# An antibody Fv against a DUF1330 domain-containing protein

An arginine on a helix, within reach of both antibody chains, marks this site on a DUF1330 domain-containing protein from a Gammaproteobacteria bacterium. Glutamates, an asparagine and nonpolar side chains share its helical stretch, with a strand and loop nearby.

Target sequence: MAAYLVGNLKVTNAEGFTEYRNLVGKTIADHGGEYIVADVKSVPMEGEPEHLSVVLKFPDMEALRGWYDSPEYQEILPLRTDNSEGIVTFAQD

Starting Fv: VH: QVQLQESGPGLVKPSQTLSLTCSFSGFSISADGVDIGWIRQPSGKGLEWLAHIYYKDRKYYNPSLKSRLTISKDTSKNQVSLKITSVTAADTAVYFCAHIDEEILELAYWGQGTLVTVSS VL: DIQMTQSTSSLSASVGDRVTITCRASQSISHFLNWYQQKPGKAVKLLIYYESNLQSGVPSRFSGSGSGTDYTLTISSLQQEDFATYFCQQSFDYPYTFGQGTKLEIK

Numbering runs sequentially along each chain, which makes that target arginine Arg21. All structures and binding outcomes here are computational predictions, and none has been measured. Each step alters the baseline, the best design so far, and is compared with it.

## Light-chain CDR1 and the heavy-chain loops

What does light-chain F32Y do in CDR1?

It ranks lower, so the baseline keeps phenylalanine. Either ring lies against target Arg21 and Tyr35, and the variant even adds a hydrogen bond from light-chain Tyr50 to the backbone of target Ala38. These contacts do not explain the drop.

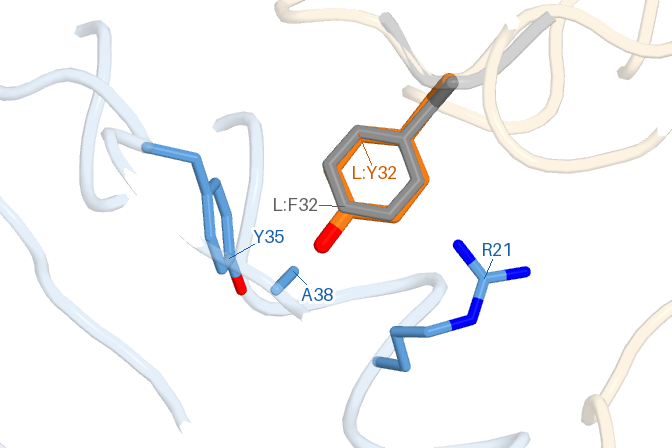
Light-chain F32Y, with the old side chain in gray, the new one in orange, and target Arg21, Tyr35 and Ala38 in blue. In every panel, a dashed line is a polar contact in that particular model; the description keeps to bonds found in a majority of the models.

How does heavy-chain L105Q + light-chain Y49M fare?

The pair ranks far lower and is dropped. In the baseline, heavy-chain Leu105 of CDR3 nestles against target Ala14, Phe17 and Arg21, while light-chain framework Tyr49 only grazes target Val40 and Lys41. The variant cannot be placed reliably. Polar glutamine may suit leucine's largely nonpolar patch poorly, but either change could be responsible.

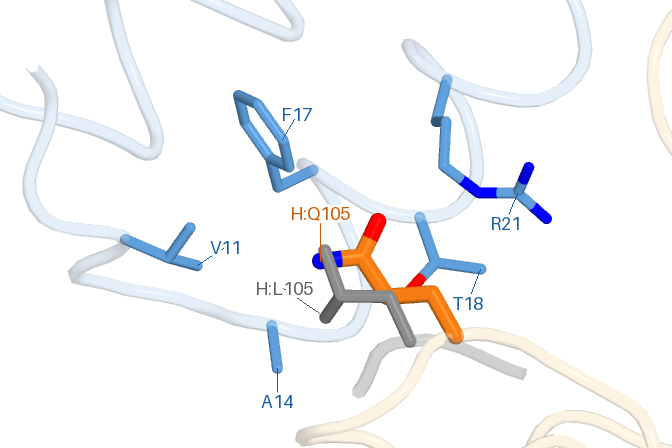
Heavy-chain L105Q with target Ala14, Phe17, Thr18 and Arg21.

What follows from heavy-chain Y54K in CDR2?

The design ranks lower, and tyrosine stays. Its ring covers target Thr18 and Glu19, and it hydrogen-bonds to target Asn22, whereas lysine retains only the Glu19 contact. Heavy-chain Tyr55 newly reaches target Leu79, but neither that nor a positive charge near glutamate appears to repay the loss.

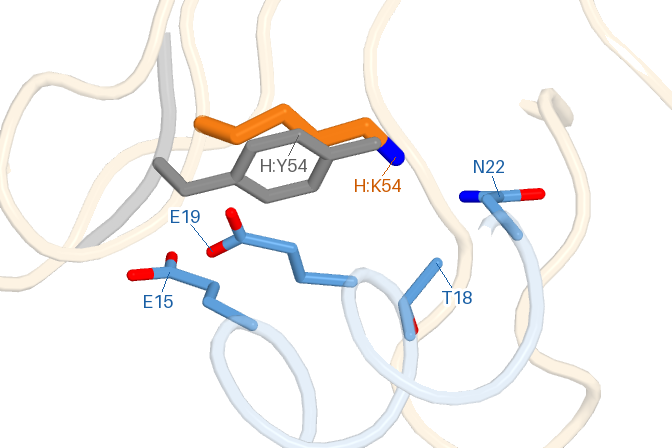
Heavy-chain Y54K beside target Glu15, Thr18, Glu19 and Asn22.

Where does heavy-chain Y60K + light-chain S30I land?

Far lower, leaving the baseline as it is. Heavy-chain Tyr60 in CDR2 normally hydrogen-bonds to target Glu19 and leans on target Leu23, while light-chain Ser30 in CDR1 meets target Tyr35. The step removes a ring at one position and adds branched bulk at the other, but without a dependable model of the complex the cause remains open.

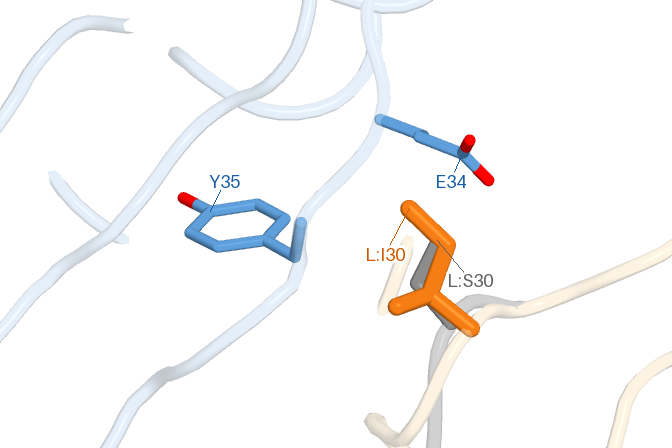
Light-chain S30I near target Glu34 and Tyr35, with the variant laid onto the earlier design's pose.

## Light-chain CDR3 and contacts along the helix

What is the effect of light-chain D93S in CDR3?

It ranks higher and becomes the baseline. Aspartate rests against target Lys26, while the smaller, neutral serine merely brushes target Asn22. Elsewhere, light-chain Phe32 gains contact with target Ala38, and light-chain Tyr50 hydrogen-bonds to that alanine's backbone. The benefit may lie in how the light chain settles, though the same hydrogen bond did not rescue light-chain F32Y.

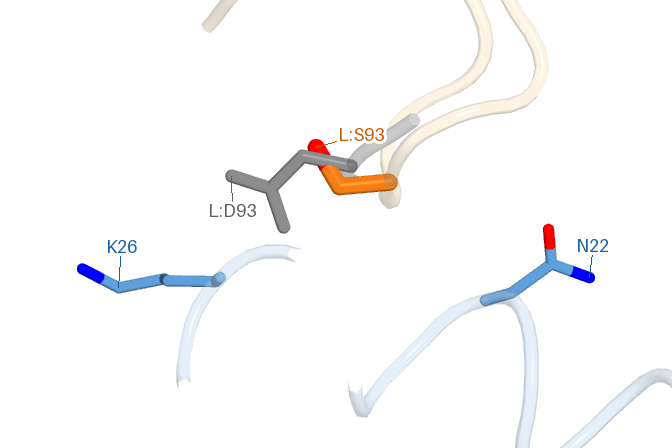
Light-chain D93S with target Asn22 and Lys26.

How does heavy-chain Y54K + light-chain F32W compare?

This variant ranks far lower and is set aside. The lysine touches target Thr18 and Glu19 but again lacks the hydrogen bond to target Asn22. Tryptophan keeps phenylalanine's target partners, Arg21, Tyr35 and Ala38, while light-chain Phe92 loses Tyr35. The larger ring may disturb its neighbors, adding to a lysine change that is unfavorable alone.

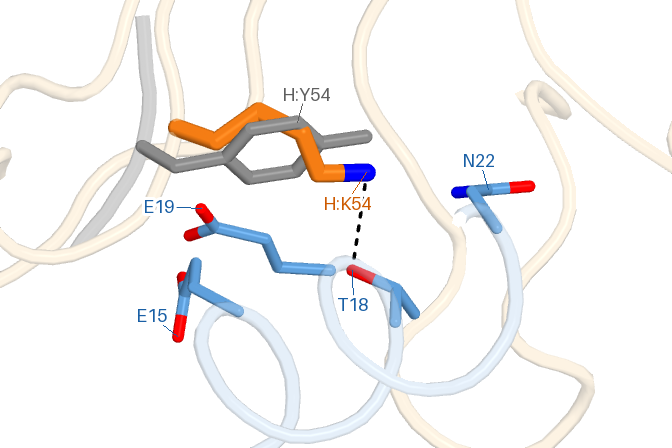
Heavy-chain Y54K among target Glu15, Thr18, Glu19 and Asn22.

What happens with heavy-chain Y55E + L105Q?

The result ranks lower, and neither change is kept. Heavy-chain Tyr55 in CDR2 lies over target Asn13, Glu15 and Gly16, and its replacement puts a negative charge near that glutamate. Heavy-chain Gln105 meets target Ala14, Glu15 and Thr18, giving up leucine's contact with Phe17 and backbone hydrogen bond to Arg21.

The Fv also shifts: heavy-chain Arg58 gains a salt bridge to target Glu15, while heavy-chain Glu106 loses its own to target Arg21. Repulsion and lost nonpolar contact could both contribute.

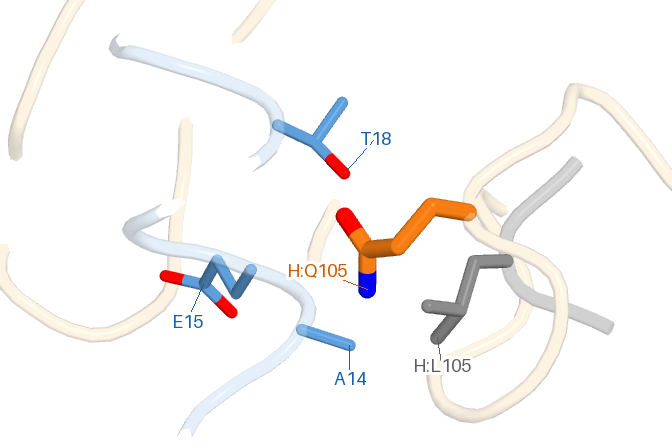
Heavy-chain L105Q by target Ala14, Glu15 and Thr18, with the old binder laid onto the new pose.

What comes of heavy-chain R58Q + E103Y?

It ranks far lower, so the baseline stands. Heavy-chain Arg58 in CDR2 forms a salt bridge with target Glu19, which neutral glutamine cannot reproduce. Heavy-chain Glu103 in CDR3 only skims target Val40 and Lys41 in this baseline. Losing the charge pair is a plausible cause, but the changes come together and the variant's placement is uncertain.

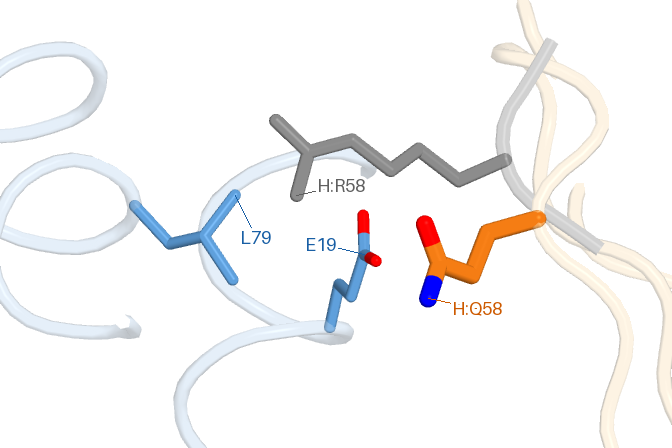
Heavy-chain R58Q with target Glu19 and Leu79.

How does the design respond to heavy-chain Y60F + light-chain F92R?

It ranks far lower, and both changes are discarded. Heavy-chain Phe60 still touches target Glu19 and Leu23 but has no hydroxyl to bond with the glutamate. In light-chain CDR3, Phe92 spans target Gly25 and Tyr35, whereas arginine reaches only the glycine. The missing hydrogen bond, the missing aromatic contact or both may matter.

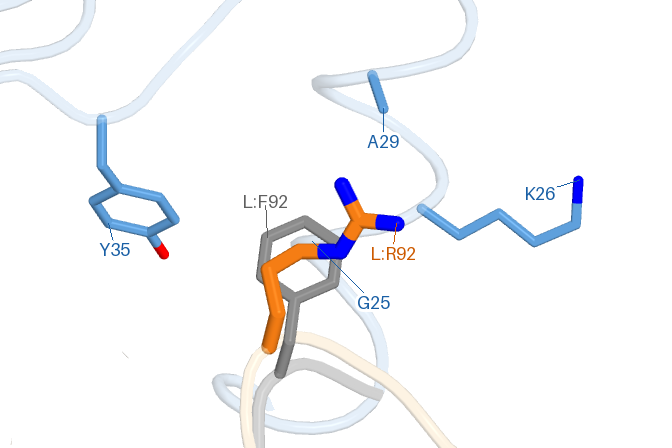
Light-chain F92R alongside target Gly25, Lys26, Ala29 and Tyr35.

What about heavy-chain L105I + light-chain F32R?

The combination ranks far lower and goes no further. Heavy-chain Leu105 contacts target Ala14 and Phe17, with a backbone hydrogen bond to Arg21, and light-chain Phe32 sits against target Arg21, Tyr35 and Ala38. No trustworthy arrangement emerges for their replacements. Isoleucine branches closer to the backbone and may fit less well, while the new arginine could repel the target's.

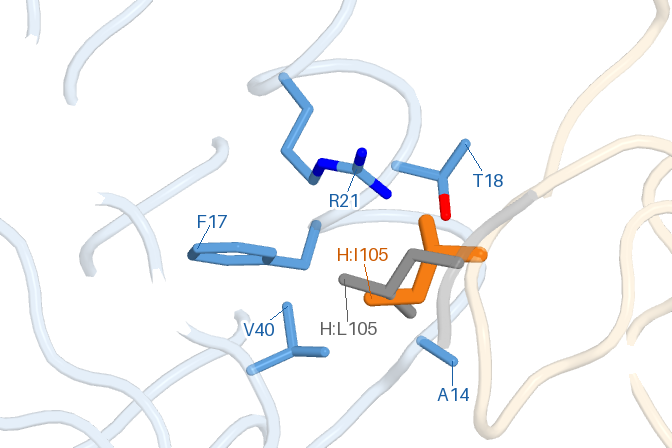
Heavy-chain L105I amid target Ala14, Phe17, Thr18, Arg21 and Val40.

## Around target Asn22, Arg21 and Glu15

Where does light-chain H31G + Y94L rank?

Higher, and both changes enter the baseline. Neither histidine nor glycine at this CDR1 position holds a steady target contact. In CDR3, leucine stays against target Asn22 but gives up tyrosine's hydrogen bond to it and the contact with target Leu23. Heavy-chain Ile100 gains target Glu15, and light-chain Tyr50 trades target Ala38 for Val40. Smaller side chains may let the loops settle better, though neither change can be credited alone.

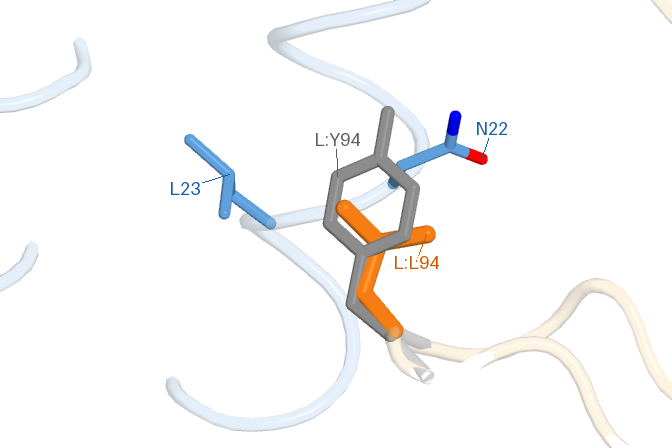
Light-chain Y94L next to target Asn22 and Leu23.

What does light-chain F32M bring?

A lower rank, so phenylalanine remains. Methionine keeps target Tyr35 but loses Arg21 and Ala38. Light-chain Tyr50 picks up target Arg21, and heavy-chain Val34 gains a backbone hydrogen bond to target Glu15. Even so, a flexible side chain seems a poor substitute for the flat phenyl ring.

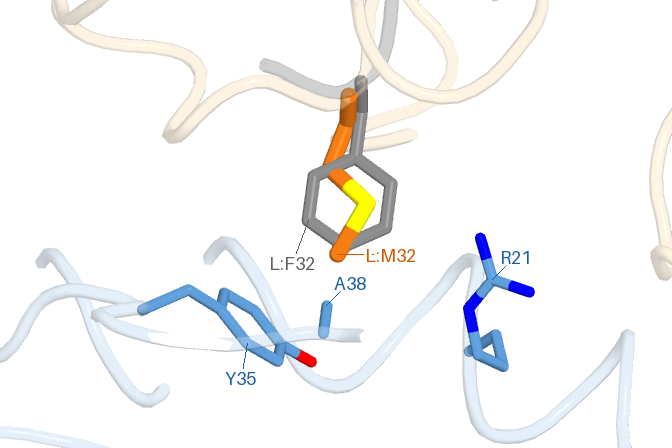
Light-chain F32M with target Arg21, Tyr35 and Ala38.

How does heavy-chain Y55L turn out?

It ranks about the same and is not carried forward. Leucine preserves the contacts with target Glu15 and Gly16 but not Asn13, and heavy-chain Tyr54 loses target Thr18. This suggests that the ring at heavy-chain position 55 is dispensable if a nonpolar side chain covers the spot.

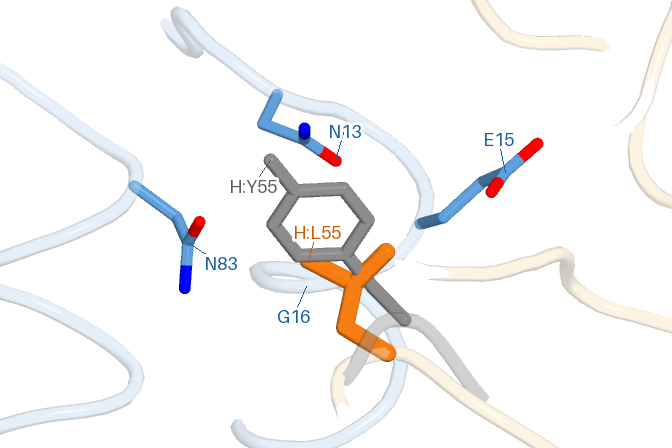
Heavy-chain Y55L near target Asn13, Glu15, Gly16 and Asn83.

What results from heavy-chain L105W + light-chain Y49E?

The step ranks far lower and is rejected. Tryptophan retains leucine's contacts and extends to target Val11, Val40 and Leu52. Light-chain Glu49 replaces a glancing contact with a salt bridge to target Lys41, but heavy-chain Glu103 loses its bridge to that lysine. The charge pair is thus only exchanged, and the bulkier ring may strain the fit, although the contacts alone do not account for so large a fall.

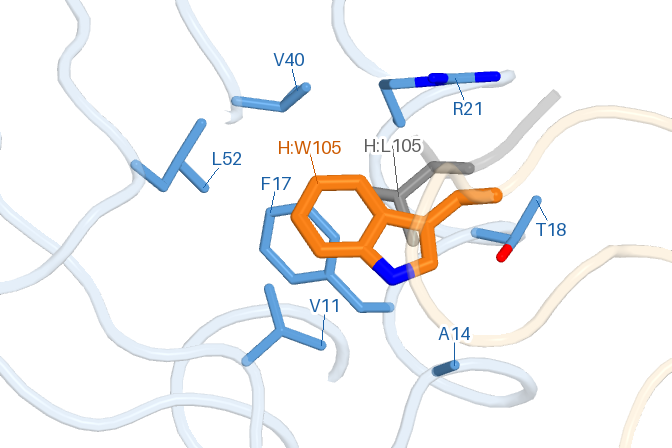
Heavy-chain L105W with target Val11, Ala14, Phe17, Arg21, Val40 and Leu52.

How does light-chain E51A + Y96L fare?

The pair ranks higher and is adopted. Light-chain position 51, in CDR2, has no lasting target contact before or after. In CDR3, light-chain Tyr96 hydrogen-bonds to target Asn22, which leucine scarcely reaches. Meanwhile, light-chain Ser91 gains a hydrogen bond to target Arg21, and heavy-chain Asp35 gains a backbone hydrogen bond to target Glu15. Less bulk or less charge may help the helix seat, but their effects cannot be separated.

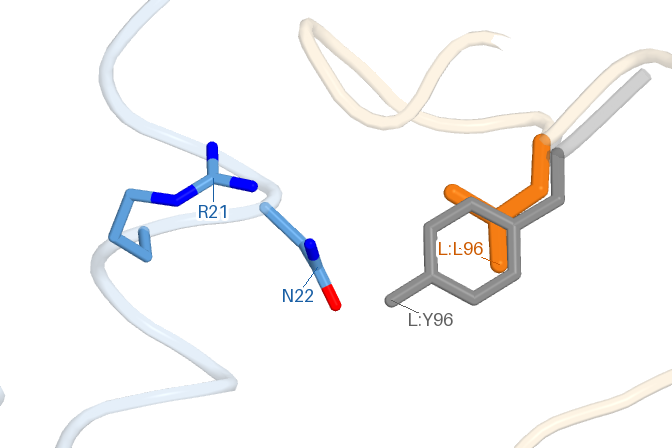
Light-chain Y96L beside target Arg21 and Asn22.

## The whole interface

The best design overall carries light-chain H31G + E51A + D93S + Y94L + Y96L, with the heavy chain unchanged. It ranks far higher than the start, and its interface is confidently predicted.

Final Fv: VH: QVQLQESGPGLVKPSQTLSLTCSFSGFSISADGVDIGWIRQPSGKGLEWLAHIYYKDRKYYNPSLKSRLTISKDTSKNQVSLKITSVTAADTAVYFCAHIDEEILELAYWGQGTLVTVSS VL: DIQMTQSTSSLSASVGDRVTITCRASQSISGFLNWYQQKPGKAVKLLIYYASNLQSGVPSRFSGSGSGTDYTLTISSLQQEDFATYFCQQSFSLPLTFGQGTKLEIK

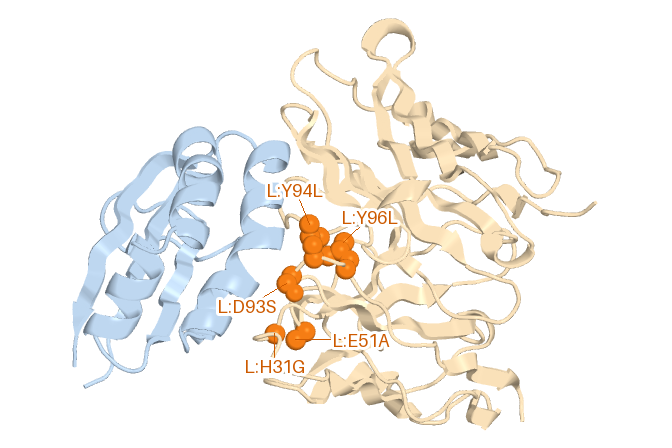
The final complex, with the target in pale blue, the binder in pale orange and side chains that differ from the start as orange spheres.

What does this target want from a binder?

Along the helix, the predictions favor hydrogen-bonding rings: heavy-chain Tyr54 for target Asn22 and heavy-chain Tyr60 for target Glu19. They also favor complementary charges, with heavy-chain Arg58, Glu103 and Glu106 facing target Glu19, Lys41 and Arg21, respectively. Medium-sized, nonpolar heavy-chain Leu105 suits target Ala14 and Phe17, while light-chain Phe32 and Phe92 supply plain aromatic rings around target Tyr35. Of these preferences, only heavy-chain Tyr54 and light-chain Phe32 are supported by single changes.

Elsewhere in the light chain, the predictions lean toward smaller, neutral residues: Ser93 and, as pairs, Gly31 with Leu94 and Ala51 with Leu96. They argue against trading contacting rings for charged side chains or enlarging light-chain Phe32, and every design that replaces heavy-chain Leu105 ranks lower. Extra contacts alone do not ensure stronger predicted binding.